Researcher: The target is a Knr4/Smi1-like domain-containing protein from Pseudomonadota: MDIKRLNVNFGGTPSPGYQGGDAAINDVAALVHSALPSSYIDFIKEADGGHPEIGSFAPVGGDAGNLFDIDLFYSFGDSRGTNIKAALARWGSILGQNALPIGRDGGGNQIYIDLTNGGQSVWIFLHDEENHRLKIANDFEAFIGLLQENPDFI

The starting nanobody, numbered sequentially along its chain, is: EVQLLESGGGEVQPGGSLRLSCAASGFTLSDYAISWYRQAPGKQREWVSTIGSSGRTYYAESVKGRFTISRDNAKNTLYLQMSSLRAEDTAVYYCARRRSGSIRFSDPNFVGVWGQGTLVTVKP

The predicted pose of the binder on its target:
Amino acid sequence: MDIKRLNVNFGGTPSPGYQGGDAAINDVAALVHSALPSSYIDFIKEADGGHPEIGSFAPVGGDAGNLFDIDLFYSFGDSRGTNIKAALARWGSILGQNALPIGRDGGGNQIYIDLTNGGQSVWIFLHDEENHRLKIANDFEAFIGLLQENPDFI
Amino acid sequence: EVQLLESGGGEVQPGGSLRLSCAASGFTLSDYAISWYRQAPGKQREWVSTIGSSGRTYYAESVKGRFTISRDNAKNTLYLQMSSLRAEDTAVYYCARRRSGSIRFSDPNFVGVWGQGTLVTVKP
């Protein structure tokens, strides 16, 4: 999984890896009633939240020609307005009890991992289209691998 | 009901400045990507600028460095500060709520809600 190619950052400063130990990870796993995917934990340990410079994607079954851009990955560290527990407090009941919010796009849509029945697929929740959900990837590693530059701003 | 109401248009000399406002009602601006578009007579509507839900901003090349998009979440109001205005900036300016966070800003088909527009005239 090539995390460094994304250049995940806070205001141009590369995001540090999470170093806070297992307690916060275990708290989130309890809140979503599932173990967190190991590929996602590896990602957080290298880059704990922030904006990826390479973060555009097309969900499966979305409108033709439409692209989305990751605005922000949520963090486990103490980070105002970007913390994963805050995202769970706001979106958890809407997304479902086995949904792990991992970030948002520029339109306020939630990017999450569906952990139902031991699954690991990555989805986007479209809050402005009658709560429609579109699949992005089969797991987190595949999700990171498909991210591309925004073609309108290369 | 969802509405976008633009104001602040008018006549200005070349090199002048104007601030456009867009008052939103029926939804929270910071939950969406919100854009400015403009349409000169006889031309297609063109993208000007977008502010994302987190406050990240984007500009068309023709306005970069001259225009600043911003919002006031407490007033639920979007702004476009325009400076160094040119005759080519003469247009009706529209506030627009984007659908689904689409990043294809130049494609107006991904706009979900349009305002009524405010006219900006830069004198020749």
């Amino acid at each position: 999984m090539d995390i460094k190619r994304l250049n995940v950052n806070f205001g141009g400063t590369p995001s540090p890896g999470y170093q806070g130990g297992d307690a916060a990870i275990n708290d989130v796993a309890a809140l979503v009633h599932s173990a967190l995917p190991s590929s996602y934990i590896d990602f957080i340990k290298e880059a704990d939240g922030g904006h990826p410079e390479i973060g555009s994607f097309a969900p499966v079954g979305g409108d033709a020609g439409n692209l989305f851009d990751i605005d922000l990955f949520y963090s486990f560290g103490d980070s105002r307005g970007t913390n994963i527990k805050a995202a769970l407090a706001r979106w958890g009941s809407i997304l479902g009890q086995n949904a792990l919010p991992i970030g948002r796009d520029g339109g306020g849509n939630q990017i999450y991992i569906d952990l139902t029945n031991g699954g690991q697929s990555v989805w986007i929740f479209l809050h402005d289209e009658e709560n429609h959900r579109l699949k992005i990837a089969n797991d987190f590693e595949a999700f990171i691998g498909l991210l591309q530059e925004n073609p309108d701003f290369i | 009901e969802v509405q976008l109401l633009e104001s602040g248009g008018g006549e200005v000399q070349p090199g002048g400045s104007l601030r456009l406002s867009c008052a939103a009602s029926g939804f929270t601006l910071s939950d969406y990507a919100i854009s400015w578009y403009r349409q000169a007579p006889g031309k297609q509507r063109e993208w000007v600028s977008t502010i994302g839900s987190s406050g990240r901003t984007y500009y068309a090349e023709s306005v970069k460095g001259r225009f600043t998009i911003s919002r006031d979440n407490a007033k639920n109001t979007l702004y476009l500060q325009m400076s160094s205005l040119r005759a080519e900036d003469t247009a009706v300016y529209y506030c627009a709520r984007r659908r689904s966070g689409s990043i294809r800003f130049s494609d107006p088909n991904f706009v979900g809600v349009w305002g009524q527009g405010t006219l900006v005239t830069v004198k020749p």

Modeller: Every complex here is modelled and every binding outcome predicted, not measured.

Researcher: Is the Ser53Asn/Gly101Val/Ile103Tyr mutant's predicted binding stronger or weaker?

Modeller: Weaker. In CDR3, Ile103 rests against target Leu67, Phe68, Asp69 and Asn150; tyrosine leaves that patch for target Gly106 and Gly107. The lost packing may outweigh new contacts from binder Asn53 and Val101, though no replacement is isolated.

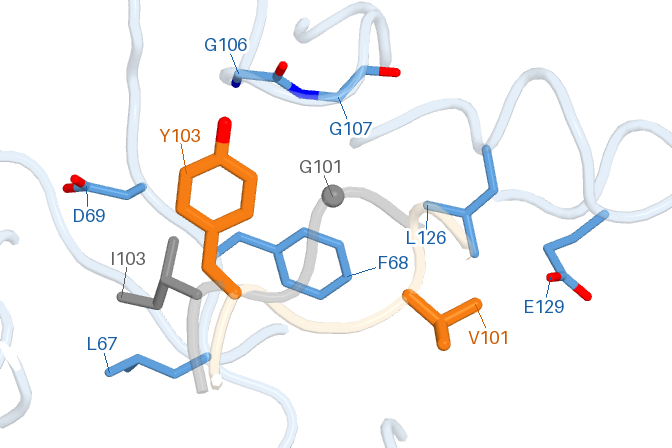
Ile103Tyr and Gly101Val near target Leu67, Phe68 and Gly106, with old side chains gray, new ones orange and target residues blue. Here and below, any dashes link polar atoms that lie close in one sampled model; the text follows the consensus of the predictions, so the two can differ.

Researcher: Is Gly52Asp/Ser54Glu/Arg104Lys predicted to bind more tightly than the parent, our best design so far?

Modeller: No, far more weakly. Binder Asp52 approaches target Asp71, suggesting charge repulsion. Binder position 54 trades its hydrogen bond to that aspartate for a salt bridge with target Arg104, while the binder's own position 104 loses its bridge to target Asp152.

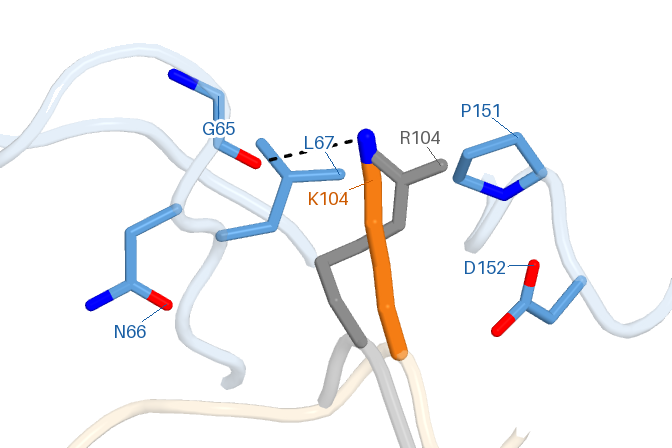
Arg104Lys beside target Gly65, Leu67 and Asp152.

Researcher: With Gly52Tyr, would predicted binding suffer?

Modeller: No, it improves, making this the parent. The CDR2 glycine only grazes target Gly106. Tyrosine lies against target Gly106 and Asp71 and hydrogen-bonds to Asp69, apparently filling space beside the acids without adding negative charge.

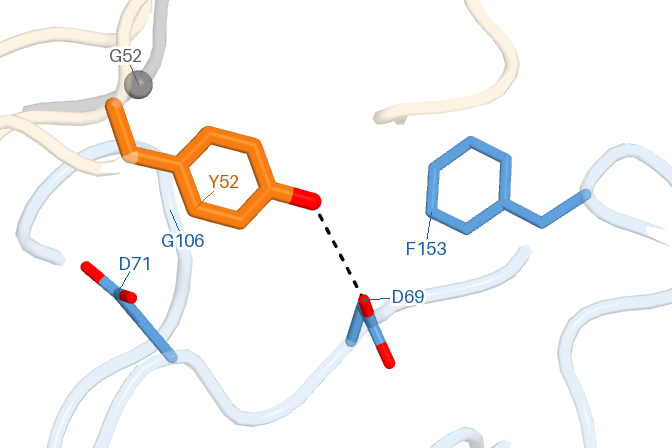
Gly52Tyr beside target Asp69, Asp71 and Gly106.

Researcher: Does Ala33Ile/Ser53Thr/Ile103Val tighten or loosen the modelled complex?

Modeller: It tightens it, and all three carry forward. In CDR1, Ile33 covers target Gly106 and Gly107, which alanine hardly reaches, and binder Thr53 also meets Gly107. Branched side chains plausibly suit this exposed backbone. Binder Val103 retains most of isoleucine's packing, and its neighbours gain hydrogen bonds to target Asp152.

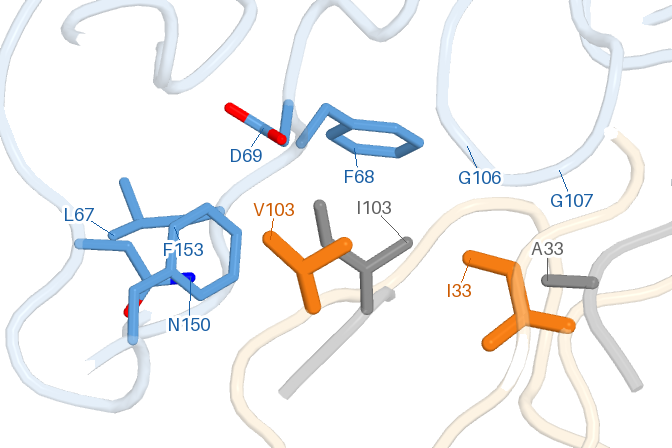
Ile103Val and Ala33Ile with target Leu67, Phe68, Gly106 and Gly107.

Researcher: Is predicted binding increased, decreased or unchanged by Gly101Tyr?

Modeller: Decreased. This CDR3 glycine lightly brushes target Leu67, Phe68, Asp105, Gly107 and Asn109. Tyrosine instead lies against target Leu126 and Glu129, suggesting that the ring cannot fit where glycine sits.

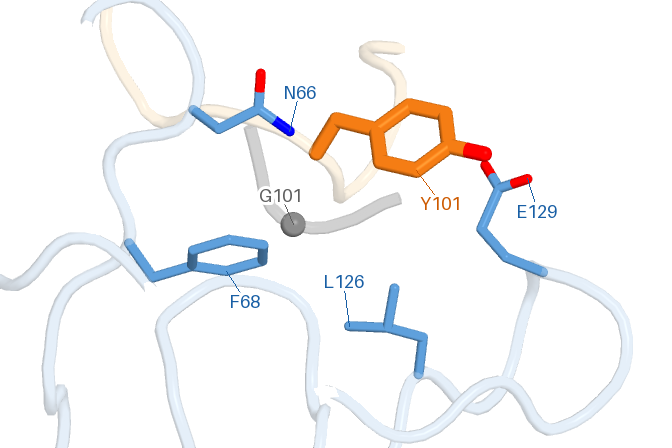
Gly101Tyr near target Leu126 and Glu129, with the old binder overlaid on the new pose.

Researcher: Might Gly101Ala make this a weaker binder in the model?

Modeller: Yes, a weaker one. Alanine gains contact with target Phe68, so contacts alone don't explain it. Perhaps even a methyl crowds the site, or the loop needs glycine's backbone freedom.

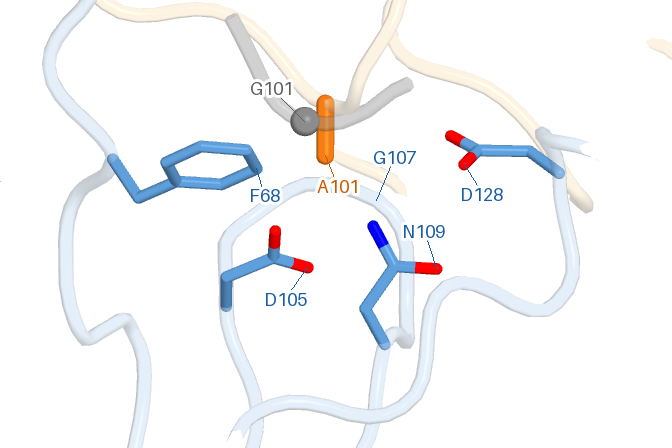
Gly101Ala among target Phe68, Asp105, Gly107 and Asn109.

Researcher: Which describes predicted binding for Ser102Gly/Val103Arg/Phe110Leu, stronger or weaker?

Modeller: Stronger, and this becomes the parent. Binder Gly102 gains a backbone hydrogen bond with target Leu67. Arg103 keeps valine's packing, reaches target Pro151 and forms a salt bridge with Asp69, while binder Leu110 still touches target Asn66. Closer backbone pairing may help, but the gain belongs to the trio.

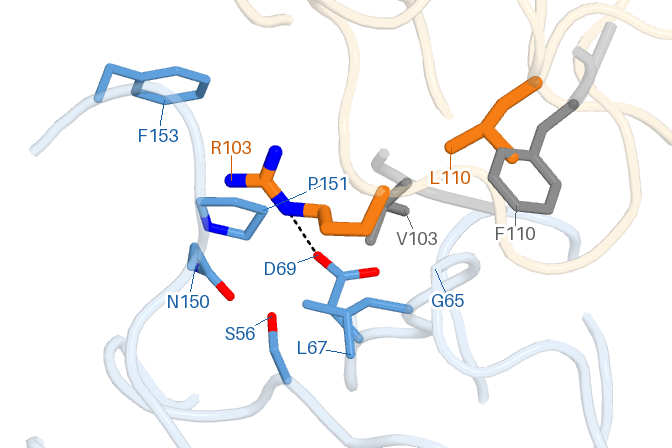
Val103Arg and Phe110Leu with target Gly65, Leu67, Asp69 and Pro151.

Researcher: Is Arg103Ile expected to bind more tightly than that parent?

Modeller: No, about equally, so Arg103 stays. Isoleucine loses the salt bridge to target Asp69 but covers much the same patch, and binder Arg104 regains its bridge to target Asp152. The charge at 103 seems dispensable, or its loss is compensated.

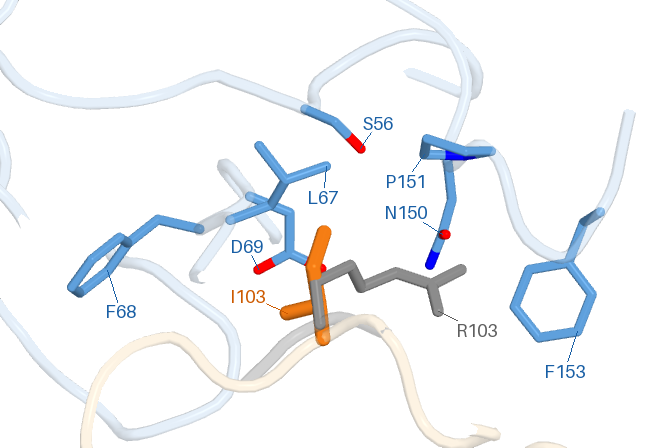
Arg103Ile against target Leu67, Phe68 and Asp69.

Researcher: Would modelled binding suffer with Thr53Ser/Arg103Ile/Ser106Arg?

Modeller: No, it holds steady, and the parent stays. Binder positions 53 and 103 keep their backbone bonds to target Gly106 and Leu67, and binder Arg106 still engages target Asp152. These preserved contacts probably explain the tolerance.

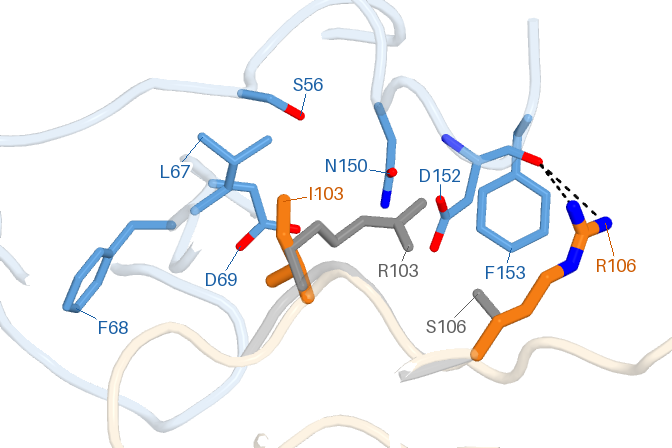
Arg103Ile and Ser106Arg with target Leu67, Asp69 and Asp152.

Researcher: In the model, does Arg98Gln/Gly102Asn/Arg103Ile tighten or loosen the complex?

Modeller: It loosens it. Binder Asn102 loses glycine's backbone bonds to target Asn66 and Leu67. That is the likeliest cause, since Arg103Ile alone is neutral and binder position 98 makes no lasting target contact, although it could shape the loop.

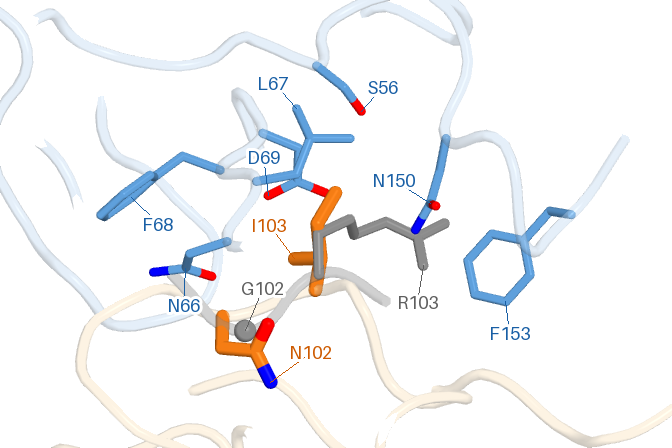
Arg103Ile and Gly102Asn beside target Asn66, Leu67 and Phe68.

Researcher: How would you classify the effect of Tyr52Asn/Arg56Gln/Arg103Leu on predicted binding?

Modeller: Greatly decreased. Binder Asn52 hydrogen-bonds to target Asp71 but loses Asp69, and binder Gln56 gives up arginine's contact with target His51 and salt bridge to Asp71. Leu103 retains most of its predecessor's packing, so suspicion falls on CDR2.

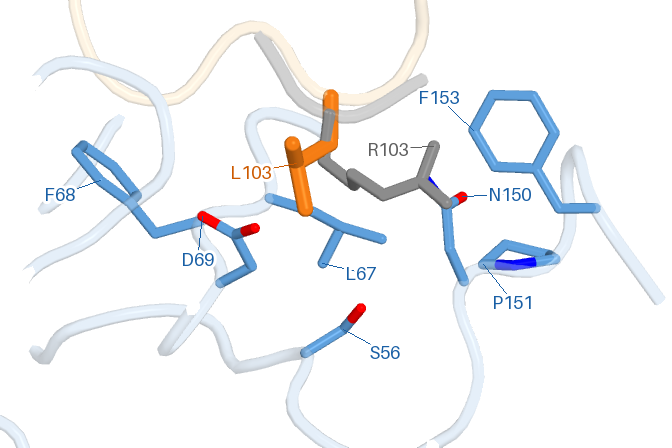
Arg103Leu against target Leu67, Phe68 and Asp69.

Researcher: Could you tell me whether Ile33Thr/Thr53Gln/Ser54Asn makes a weaker predicted binder?

Modeller: Yes, far weaker. The pose shifts, and target Asp71 loses both its hydrogen bond from binder Ser54 and its salt bridge from binder Arg56. Binder positions 33 and 53 also leave target Gly107. Together, the replacements seem to spoil a close fit.

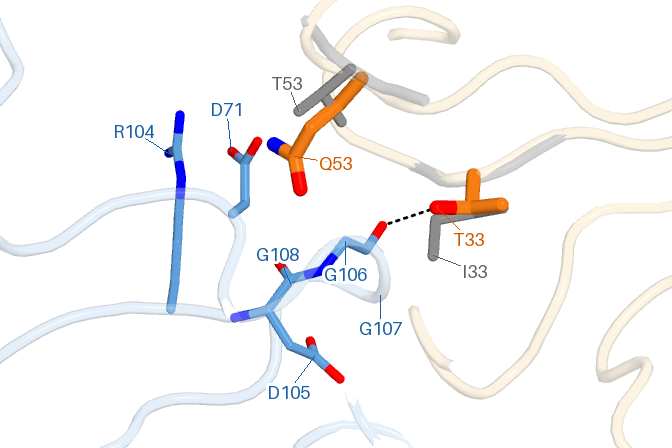
Thr53Gln and Ile33Thr near target Gly106 and Gly107, with the old binder overlaid on the new pose.

Researcher: Is computed binding stronger or weaker for Ser30Asp/Tyr52Gly/Thr53Ser?

Modeller: Much weaker. Removing the tyrosine strips its contacts with target Asp69 and Asp71, probably the main cost given its earlier benefit alone. Binder position 30 has no stable target partner either way, and Thr53Ser is tolerated in another mutant.

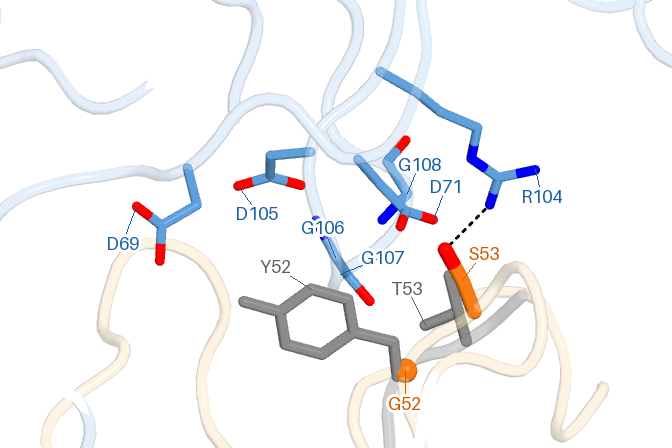
Thr53Ser and Tyr52Gly with target Asp69, Asp71 and Gly106.

Researcher: Does Thr53Ser/Arg99Lys/Arg103Ile bind more tightly than the parent in the model?

Modeller: No, binding is essentially unchanged, and the parent stays. Binder Lys99 loses arginine's salt bridge to target Asp63, while binder Arg104 gains one to target Asp152. Either the two offset each other or neither matters much.

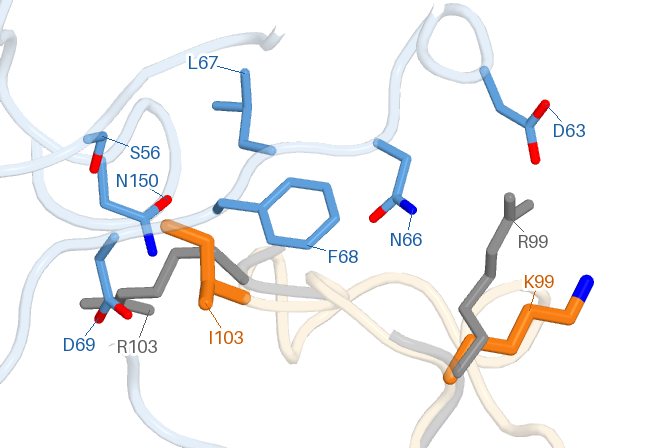
Arg103Ile and Arg99Lys with target Asp63, Asn66 and Asp69.

Researcher: Would Ile33Gln/Thr53Ser/Leu110Ser hurt predicted binding?

Modeller: Yes, severely. Binder positions 33 and 53 lose their packing against target Gly107, binder Ser110 lets go of target Asn66, and binder Arg103 loses its backbone bond to target Leu67. Swapping hydrophobic side chains for polar ones may undermine both patches.

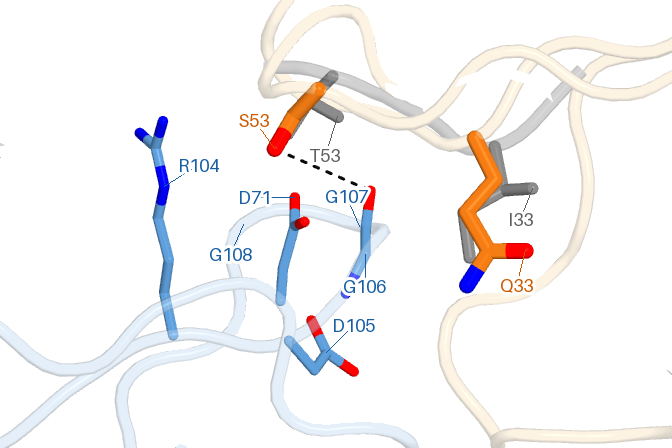
Thr53Ser and Ile33Gln beside target Gly106 and Gly107.

Researcher: Does Asp31Gln/Ser54Lys/Tyr58Leu tighten or loosen the computed complex?

Modeller: It loosens it greatly. No reliable pose emerges, so the new contacts are unknown. In the parent, Asp31 bonds through backbone to target His127, Ser54 bonds to target Asp71, and Tyr58 merely skims the target. Lysine may be too long for position 54, but that is conjecture.

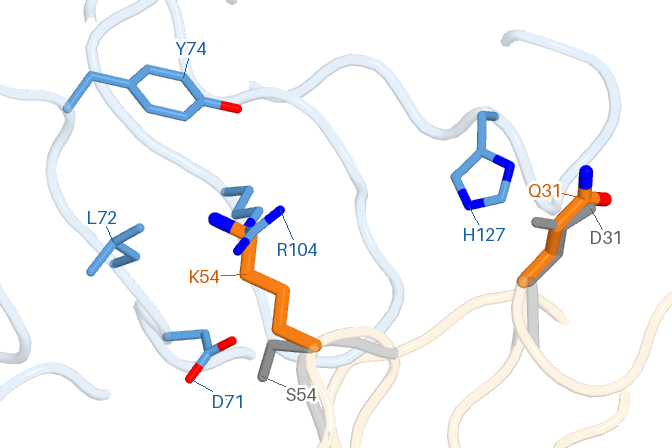
Ser54Lys and Asp31Gln near target Asp71 and His127, with the mutant overlaid on the parent's pose.

Researcher: Does Ile33Ala/Tyr52Gly/Arg103Ile leave predicted binding increased, decreased or unchanged?

Modeller: Sharply decreased, again without a trustworthy pose. Since Arg103Ile alone is neutral, the likely cause is removing the binder side chains that cover target Gly106, Gly107 and the nearby aspartates.

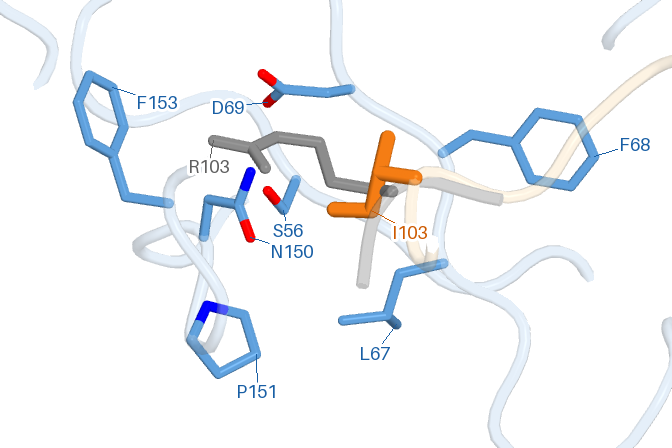
Arg103Ile with target Leu67, Phe68 and Asp69.

Researcher: Which design is best overall?

Modeller: The one carrying Ala33Ile/Gly52Tyr/Ser53Thr/Ser102Gly/Ile103Arg/Phe110Leu, which has a confidently modelled interface and far better predicted binding than the start: EVQLLESGGGEVQPGGSLRLSCAASGFTLSDYIISWYRQAPGKQREWVSTIYTSGRTYYAESVKGRFTISRDNAKNTLYLQMSSLRAEDTAVYYCARRRSGGRRFSDPNLVGVWGQGTLVTVKP

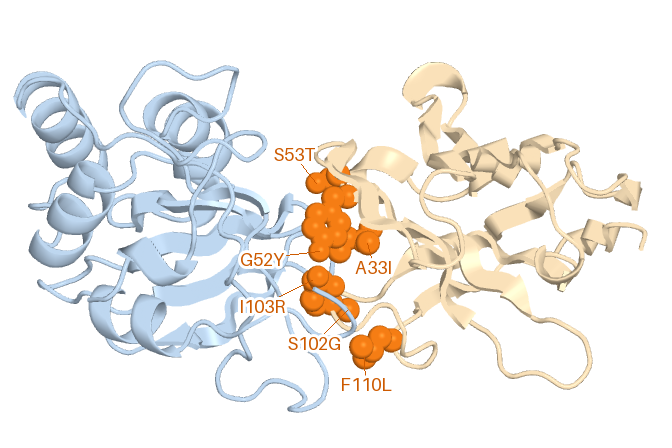
The whole final complex, target pale blue and binder pale orange, with side chains that differ from the start as orange spheres.

Researcher: What does this target want from a binder?

Modeller: The predictions favor covering target Gly106 and Gly107 with hydrophobic Ile33, aromatic Tyr52 and a small threonine or serine at binder position 53. Tyr52 has the clearest individual support. Beside target Asp71, they favor the binder's compact hydrogen-bond donor Ser54 and positive Arg56.

In CDR3, they favor glycine at 101 and 102, backbone pairing with target Leu67, and leucine at 110. Binder position 103 suits arginine or isoleucine, whose aliphatic carbons lie along target Leu67 to Asp69, while individual CDR3 salt bridges appear exchangeable.

They argue against enlarging binder Gly101 and, on evidence from combined replacements, against acids near target Asp71, shrinking binder Tyr52, longer side chains at 53 or 54, tyrosine at 103, and polar residues at 33 or 110.